The target is a bacterial Nif11 domain-containing protein.

Target sequence: MDIKAKIEELVKKAQTDKNFAANFAANPIKAIKDAMGINLPDDQLNAIVAGVKTKLNLDKASGLLGSAAKKLF

Starting nanobody, numbered sequentially along the chain: QVQLVESGGGLVQAGGSLRLSCAASGSISSFYVTGWYRQAPGKQRELVAAIIYDEYILYADSVKGRFTLSRDNAKNTVYLQMNSLKPEDTAVYYCNVQNSREYWGQGTQVTVSS

Every structure and binding outcome here comes from computation, and nothing has been measured.

## Step 1: D54E

What does lengthening an acidic side chain in the binder's CDR2 do? D54E leaves predicted binding about the same. Neither aspartate nor glutamate makes steady contact with the target here, so the extra methylene probably has nothing to act on. The starting sequence remains the working design.

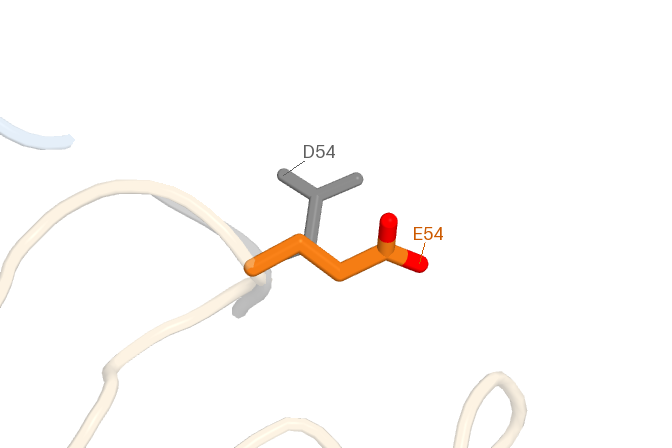
D54E, with the old side chain in gray and the new in orange; target residues, blue in these close-ups, are too distant to appear. The close-ups each come from a single predicted structure, whose polar contacts are dashed; the discussion ignores those that don't recur across predictions.

## Step 2: Y56V

Can valine stand in for a CDR2 tyrosine? Y56V is predicted to impair binding. The tyrosine lies against the target's K4, I7 and E8 and hydrogen-bonds to E8. Valine is shorter and has no hydroxyl, which may explain why the variant cannot be placed confidently on the target. Y56 stays.

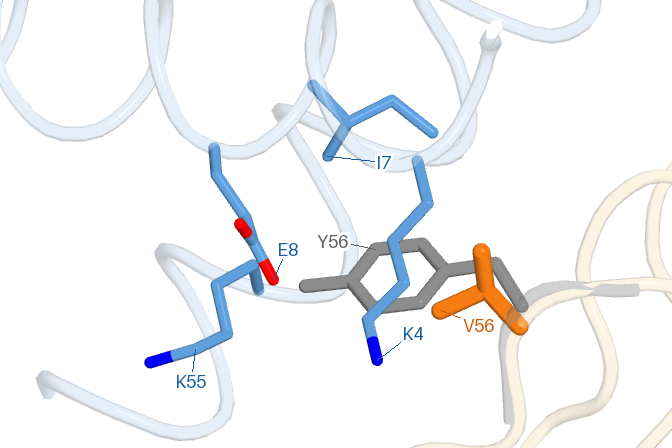
Y56V beside target K4, I7, E8 and K55.

## Step 3: A50V

What about a bulkier residue at the start of CDR2? A50V brings a predicted gain and enters the working design. Like alanine, valine only grazes target T54, so its own contacts don't explain the result. Elsewhere, binder Y32 now meets target D43 and binder E55 meets target I3, suggesting a small shift in how the loops sit.

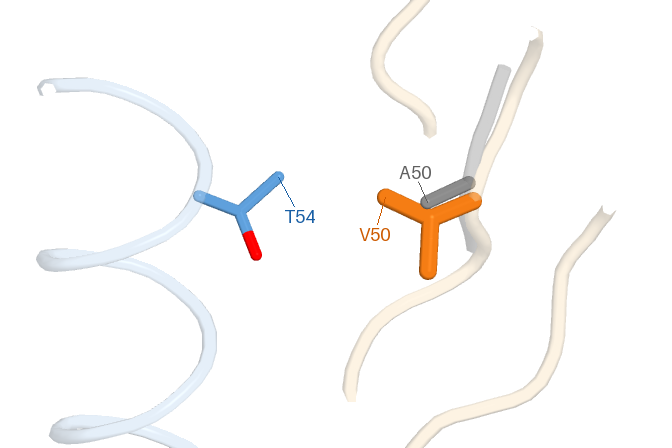
A50V next to target T54.

## Step 4: Y32D

How does an acid fare in place of a CDR1 tyrosine? Y32D is a predicted loss. The tyrosine rests on target D43, N46 and A47, whereas the aspartate forms a salt bridge with target K4 in a different pose. That charge pair apparently cannot make up for the original fit, so the substitution is dropped.

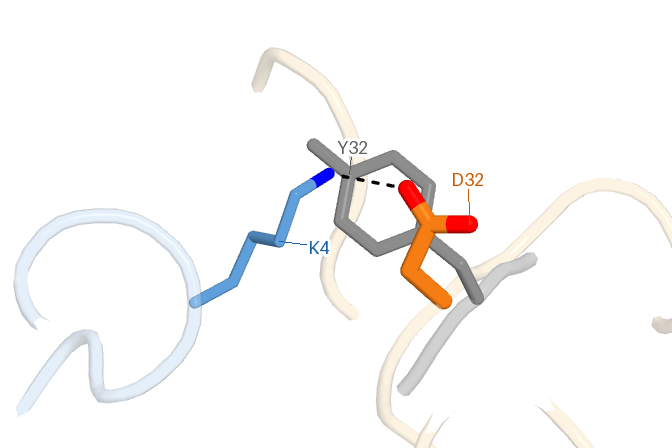
Y32D near target K4, with the old binder laid onto the new pose.

## Step 5: Y56V with V50

Does Y56V behave differently now that the binder carries V50? It is again predicted to impair binding. This time there is a pose to inspect: valine touches target K4, but gives up the packing on I7 and E8 and the hydrogen bond to E8. It seems too short to cover this patch, and Y56 stays.

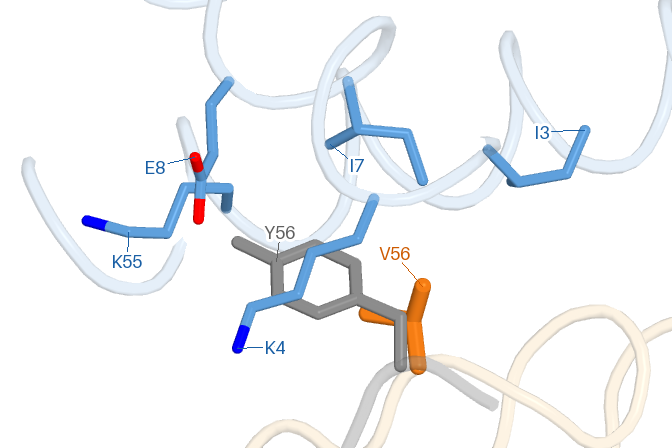
Y56V among target I3, K4, I7, E8 and K55.

## Step 6: V33Y/Q98K

What happens when CDR1 and CDR3 change together? V33Y/Q98K is predicted to improve binding, and both substitutions join the working design. Binder Y33 packs against target A50, which valine only brushed. K98 has no steady contact, where glutamine grazed that same alanine, and binder Y32 lets go of target D43. A broad ring over a small nonpolar side chain is a plausible benefit, but the two substitutions' effects cannot be separated.

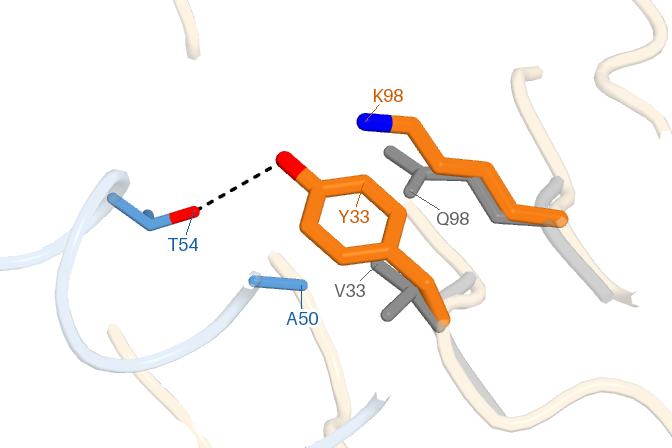
V33Y/Q98K with target A50 and T54.

## Step 7: Y53W

Would a larger aromatic suit position 53 in CDR2? Y53W gives a large predicted loss. The tyrosine sits against target I3, D43, Q44 and A47, hydrogen-bonding to D43 and Q44. With tryptophan, no reliable pose emerges, perhaps because its fused rings are too bulky for the space. The working design keeps Y53.

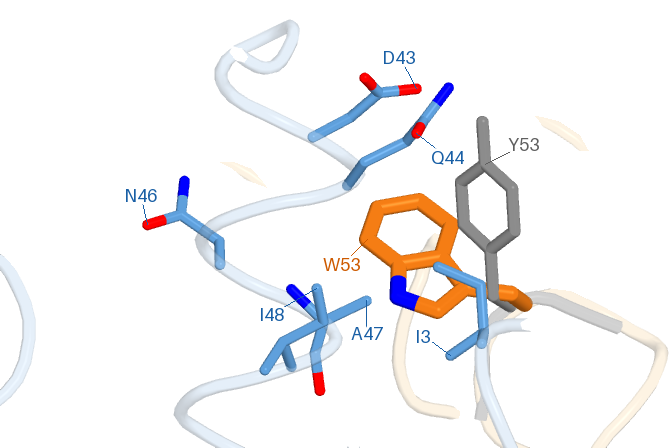
Y53W laid onto the earlier pose, near target I3, D43, Q44 and A47.

## Step 8: Y32I

Is an aliphatic side chain enough at position 32? Y32I is predicted to impair binding severely and is discarded. Tyrosine lies on target N46 and A47, while the isoleucine variant has no convincing pose. A branched chain may be a poor match for a surface that accommodates a flat ring.

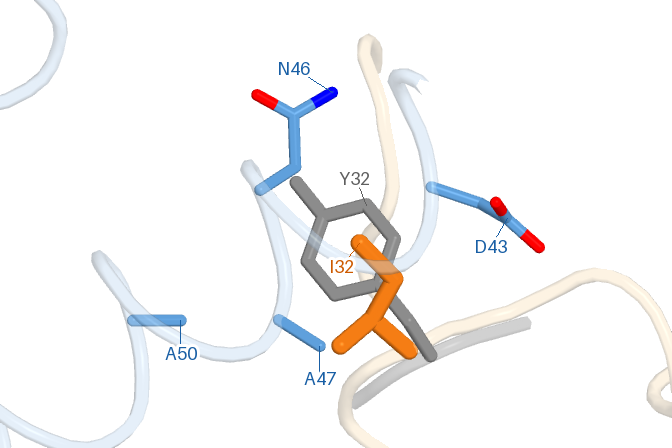
Y32I laid onto the earlier pose, beside target D43, N46, A47 and A50.

## Step 9: Y32M/Y53Q

Can flexible side chains replace tyrosines in both CDR1 and CDR2? The predicted loss from Y32M/Y53Q is large, and the pair is not kept. It removes the ring on target N46 and A47 along with the one on I3, D43, Q44 and A47, leaving the pose uncertain. This step alone cannot say which removal matters.

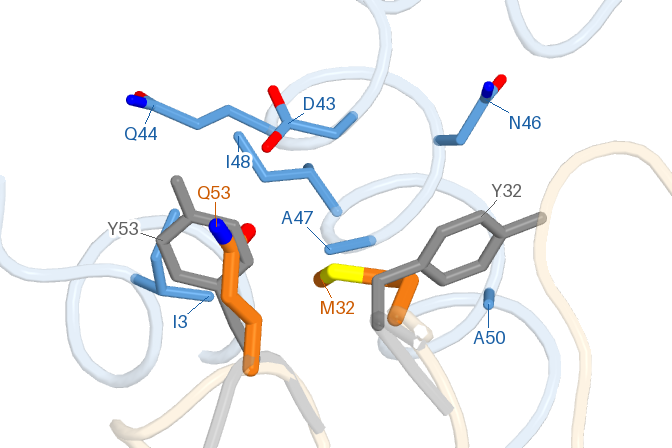
Y32M/Y53Q laid onto the earlier pose, around target I3, D43, Q44, N46 and A47.

## Step 10: Y56R

What does a positive charge do at position 56? Y56R is predicted to impair binding sharply, so tyrosine remains. Arginine could in principle pair with target E8, but the variant yields no trustworthy pose. It lacks the aromatic ring that covers target I7, and its charge may be unwelcome near target K4.

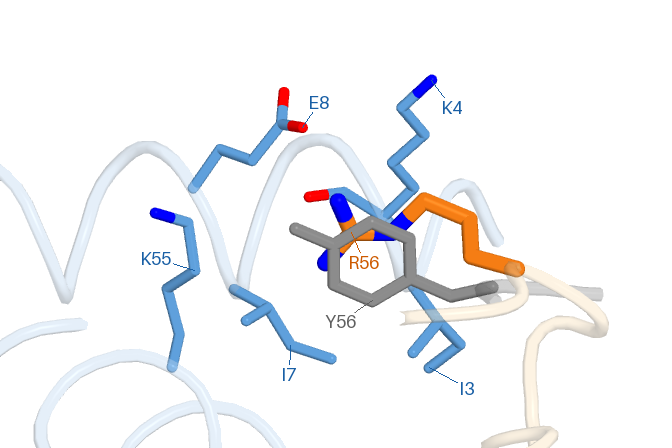
Y56R laid onto the earlier pose, near target K4, I7, E8 and K55.

## Step 11: Y53Q

What does Y53Q do alone? Predicted binding hardly changes, and the working design stands. Glutamine keeps only the packing on target A47, losing tyrosine's hydrogen bonds, while binder E55 is no longer close to the like charge of target D2. Much of what Y53 touches therefore looks dispensable. This points to Y32M, alone or in combination, as the source of the predicted loss in step 9.

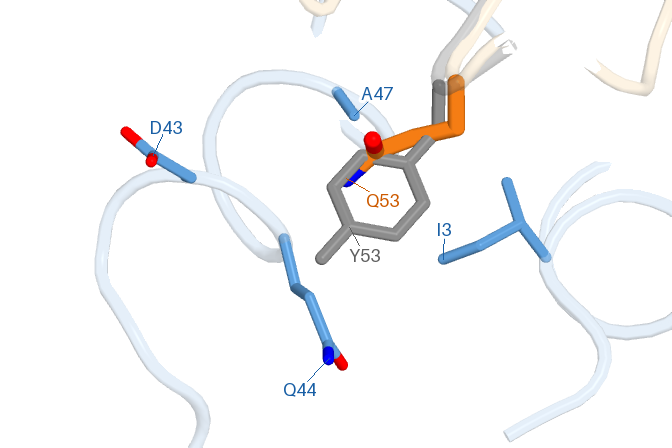
Y53Q with target I3, D43, Q44 and A47.

## Step 12: Y53E/Y59R

How do two new charges in CDR2 fare? Y53E/Y59R produces no clear predicted gain or loss and is not adopted. Glutamate packs on target I3 and A47 without tyrosine's hydrogen bonds. Arginine, like the tyrosine it replaces, merely skims target L58, and binder I52 shifts from target G51 to I7. Both positions appear tolerant, though opposing effects could be cancelling.

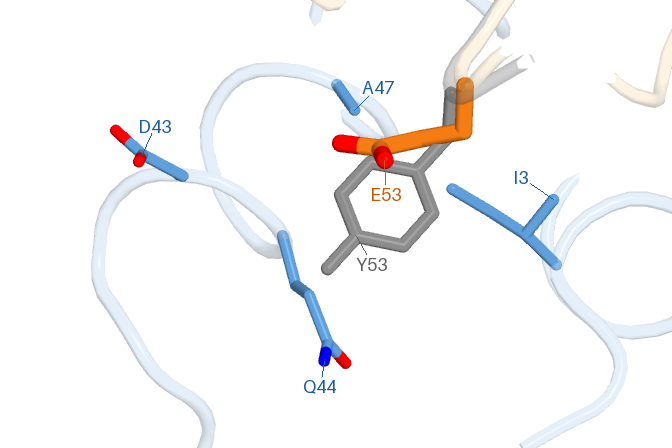
Y53E beside target I3, D43, Q44 and A47.

## Step 13: Y32L

Does leucine suit position 32? Y32L brings a steep predicted loss and is set aside. As with isoleucine, replacing the ring on target N46 and A47 leaves no dependable pose. Hydrophobicity alone seems insufficient: the site may need tyrosine's flat shape, its hydroxyl, or both.

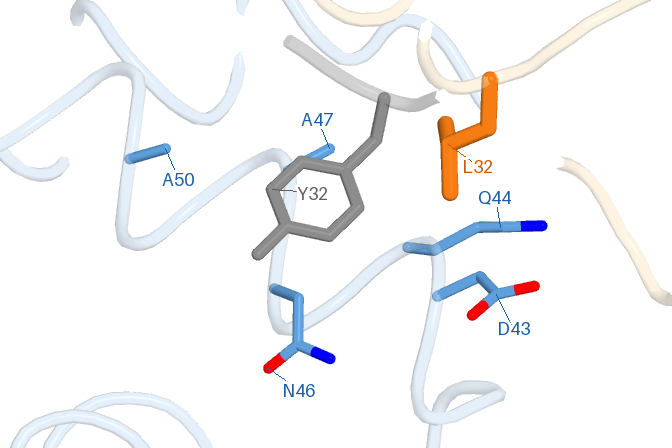
Y32L laid onto the earlier pose, near target D43, N46, A47 and A50.

## Step 14: Y56Q

Could a neutral polar side chain serve at position 56? Y56Q is predicted to impair binding greatly. Glutamine still reaches target K4 and I7, but neither packs on E8 nor hydrogen-bonds to it. Binder Y53 also loses its packing on target D43.

There are new contacts: binder I52 meets target I7, and binder E55 hydrogen-bonds to the backbone of target I3 and K4. They apparently do not replace a ring that both covers the helix and reaches E8, so Y56 is retained.

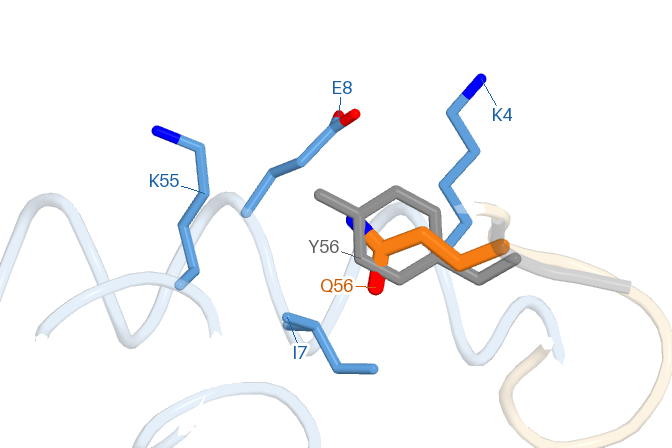
Y56Q against target K4, I7, E8 and K55.

## Step 15: Y33I

What if position 33 returns to a branched side chain? Y33I is a predicted loss, and Y33 stays. Isoleucine still packs on target A50. Target D43 trades binder Y53 for Y32 as a packing partner, and binder L58 gains contact with target L58. These shifts offer no clear explanation, but the result suggests that the ring at 33 contributes something isoleucine cannot.

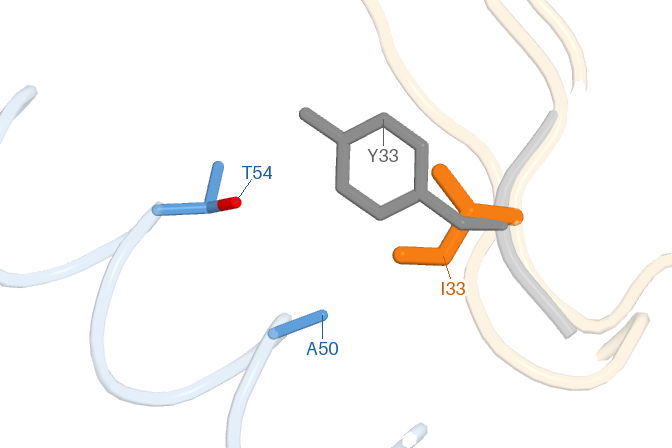
Y33I near target A50 and T54.

## Step 16: Y53N

How does a small amide do at position 53? With Y53N, predicted binding is essentially level, so the working design is unchanged. Asparagine touches target I3 and keeps the hydrogen bond to Q44, but leaves D43 and A47. This fits a site that limits size more than it demands particular contacts.

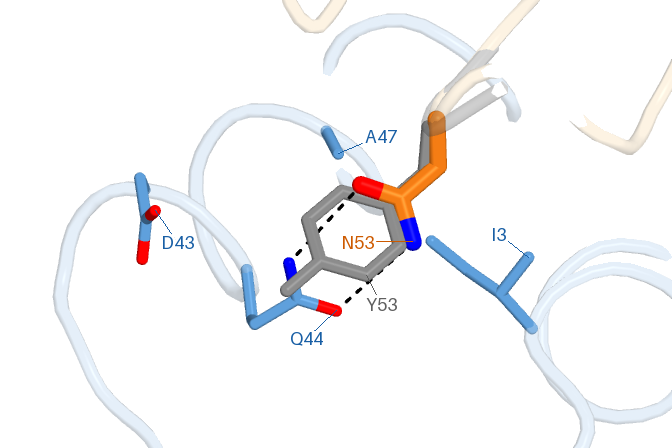
Y53N among target I3, D43, Q44 and A47.

## Step 17: E55D

What comes of shortening the acid at position 55 in CDR2? E55D is predicted to improve binding and is carried forward. Glutamate packs on target I3 but sits near the negative charge of target D2, whereas aspartate makes no steady contact. Relief from repulsion is a plausible reason, though not a certain one, since that close approach also vanished in step 11 without a net predicted gain.

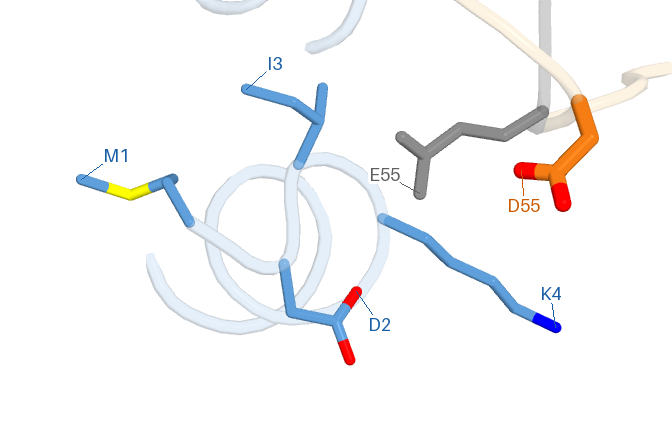
E55D near target M1, D2, I3 and K4.

## The resulting design

The best design carries V33Y/A50V/E55D/Q98K. It has a confidently modelled interface and a large predicted gain over the starting nanobody.

Final sequence: QVQLVESGGGLVQAGGSLRLSCAASGSISSFYYTGWYRQAPGKQRELVAVIIYDDYILYADSVKGRFTLSRDNAKNTVYLQMNSLKPEDTAVYYCNVKNSREYWGQGTQVTVSS

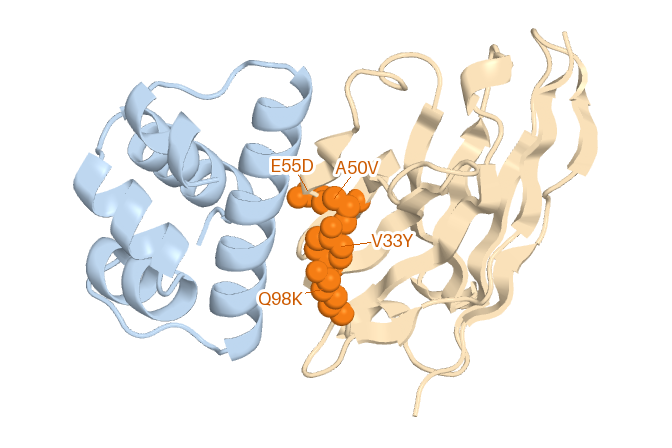
The final complex, with the target in pale blue, the binder in pale orange and side chains that differ from the start as orange spheres.

## What this target wants

The predictions favor tyrosines laid against the target's helices. Binder Y56 covers target K4, I7 and E8 and hydrogen-bonds to E8, while binder Y32 covers N46, A47 and A50. Every replacement tried at either position, whether aliphatic, polar or charged, gives a predicted loss. Binder Y33, on target A50, is also preferred to isoleucine.

Around these, binder I52 packs on target A47 and G51, and binder L58 on target T54, K55 and L58. From the framework, L47 meets target L58 and D61 hydrogen-bonds to target S62. None of these four binder positions was varied, so their preferences are unknown.

Binder position 53, facing target I3, D43, Q44 and A47, accepts tyrosine or smaller polar residues, but the predictions argue against tryptophan. They favor valine over alanine at binder position 50, and the shorter acid at 55, which stays clear of target D2. Above all, they discourage giving up the rings at 32 and 56, even in exchange for a new salt bridge or extra hydrogen bonds.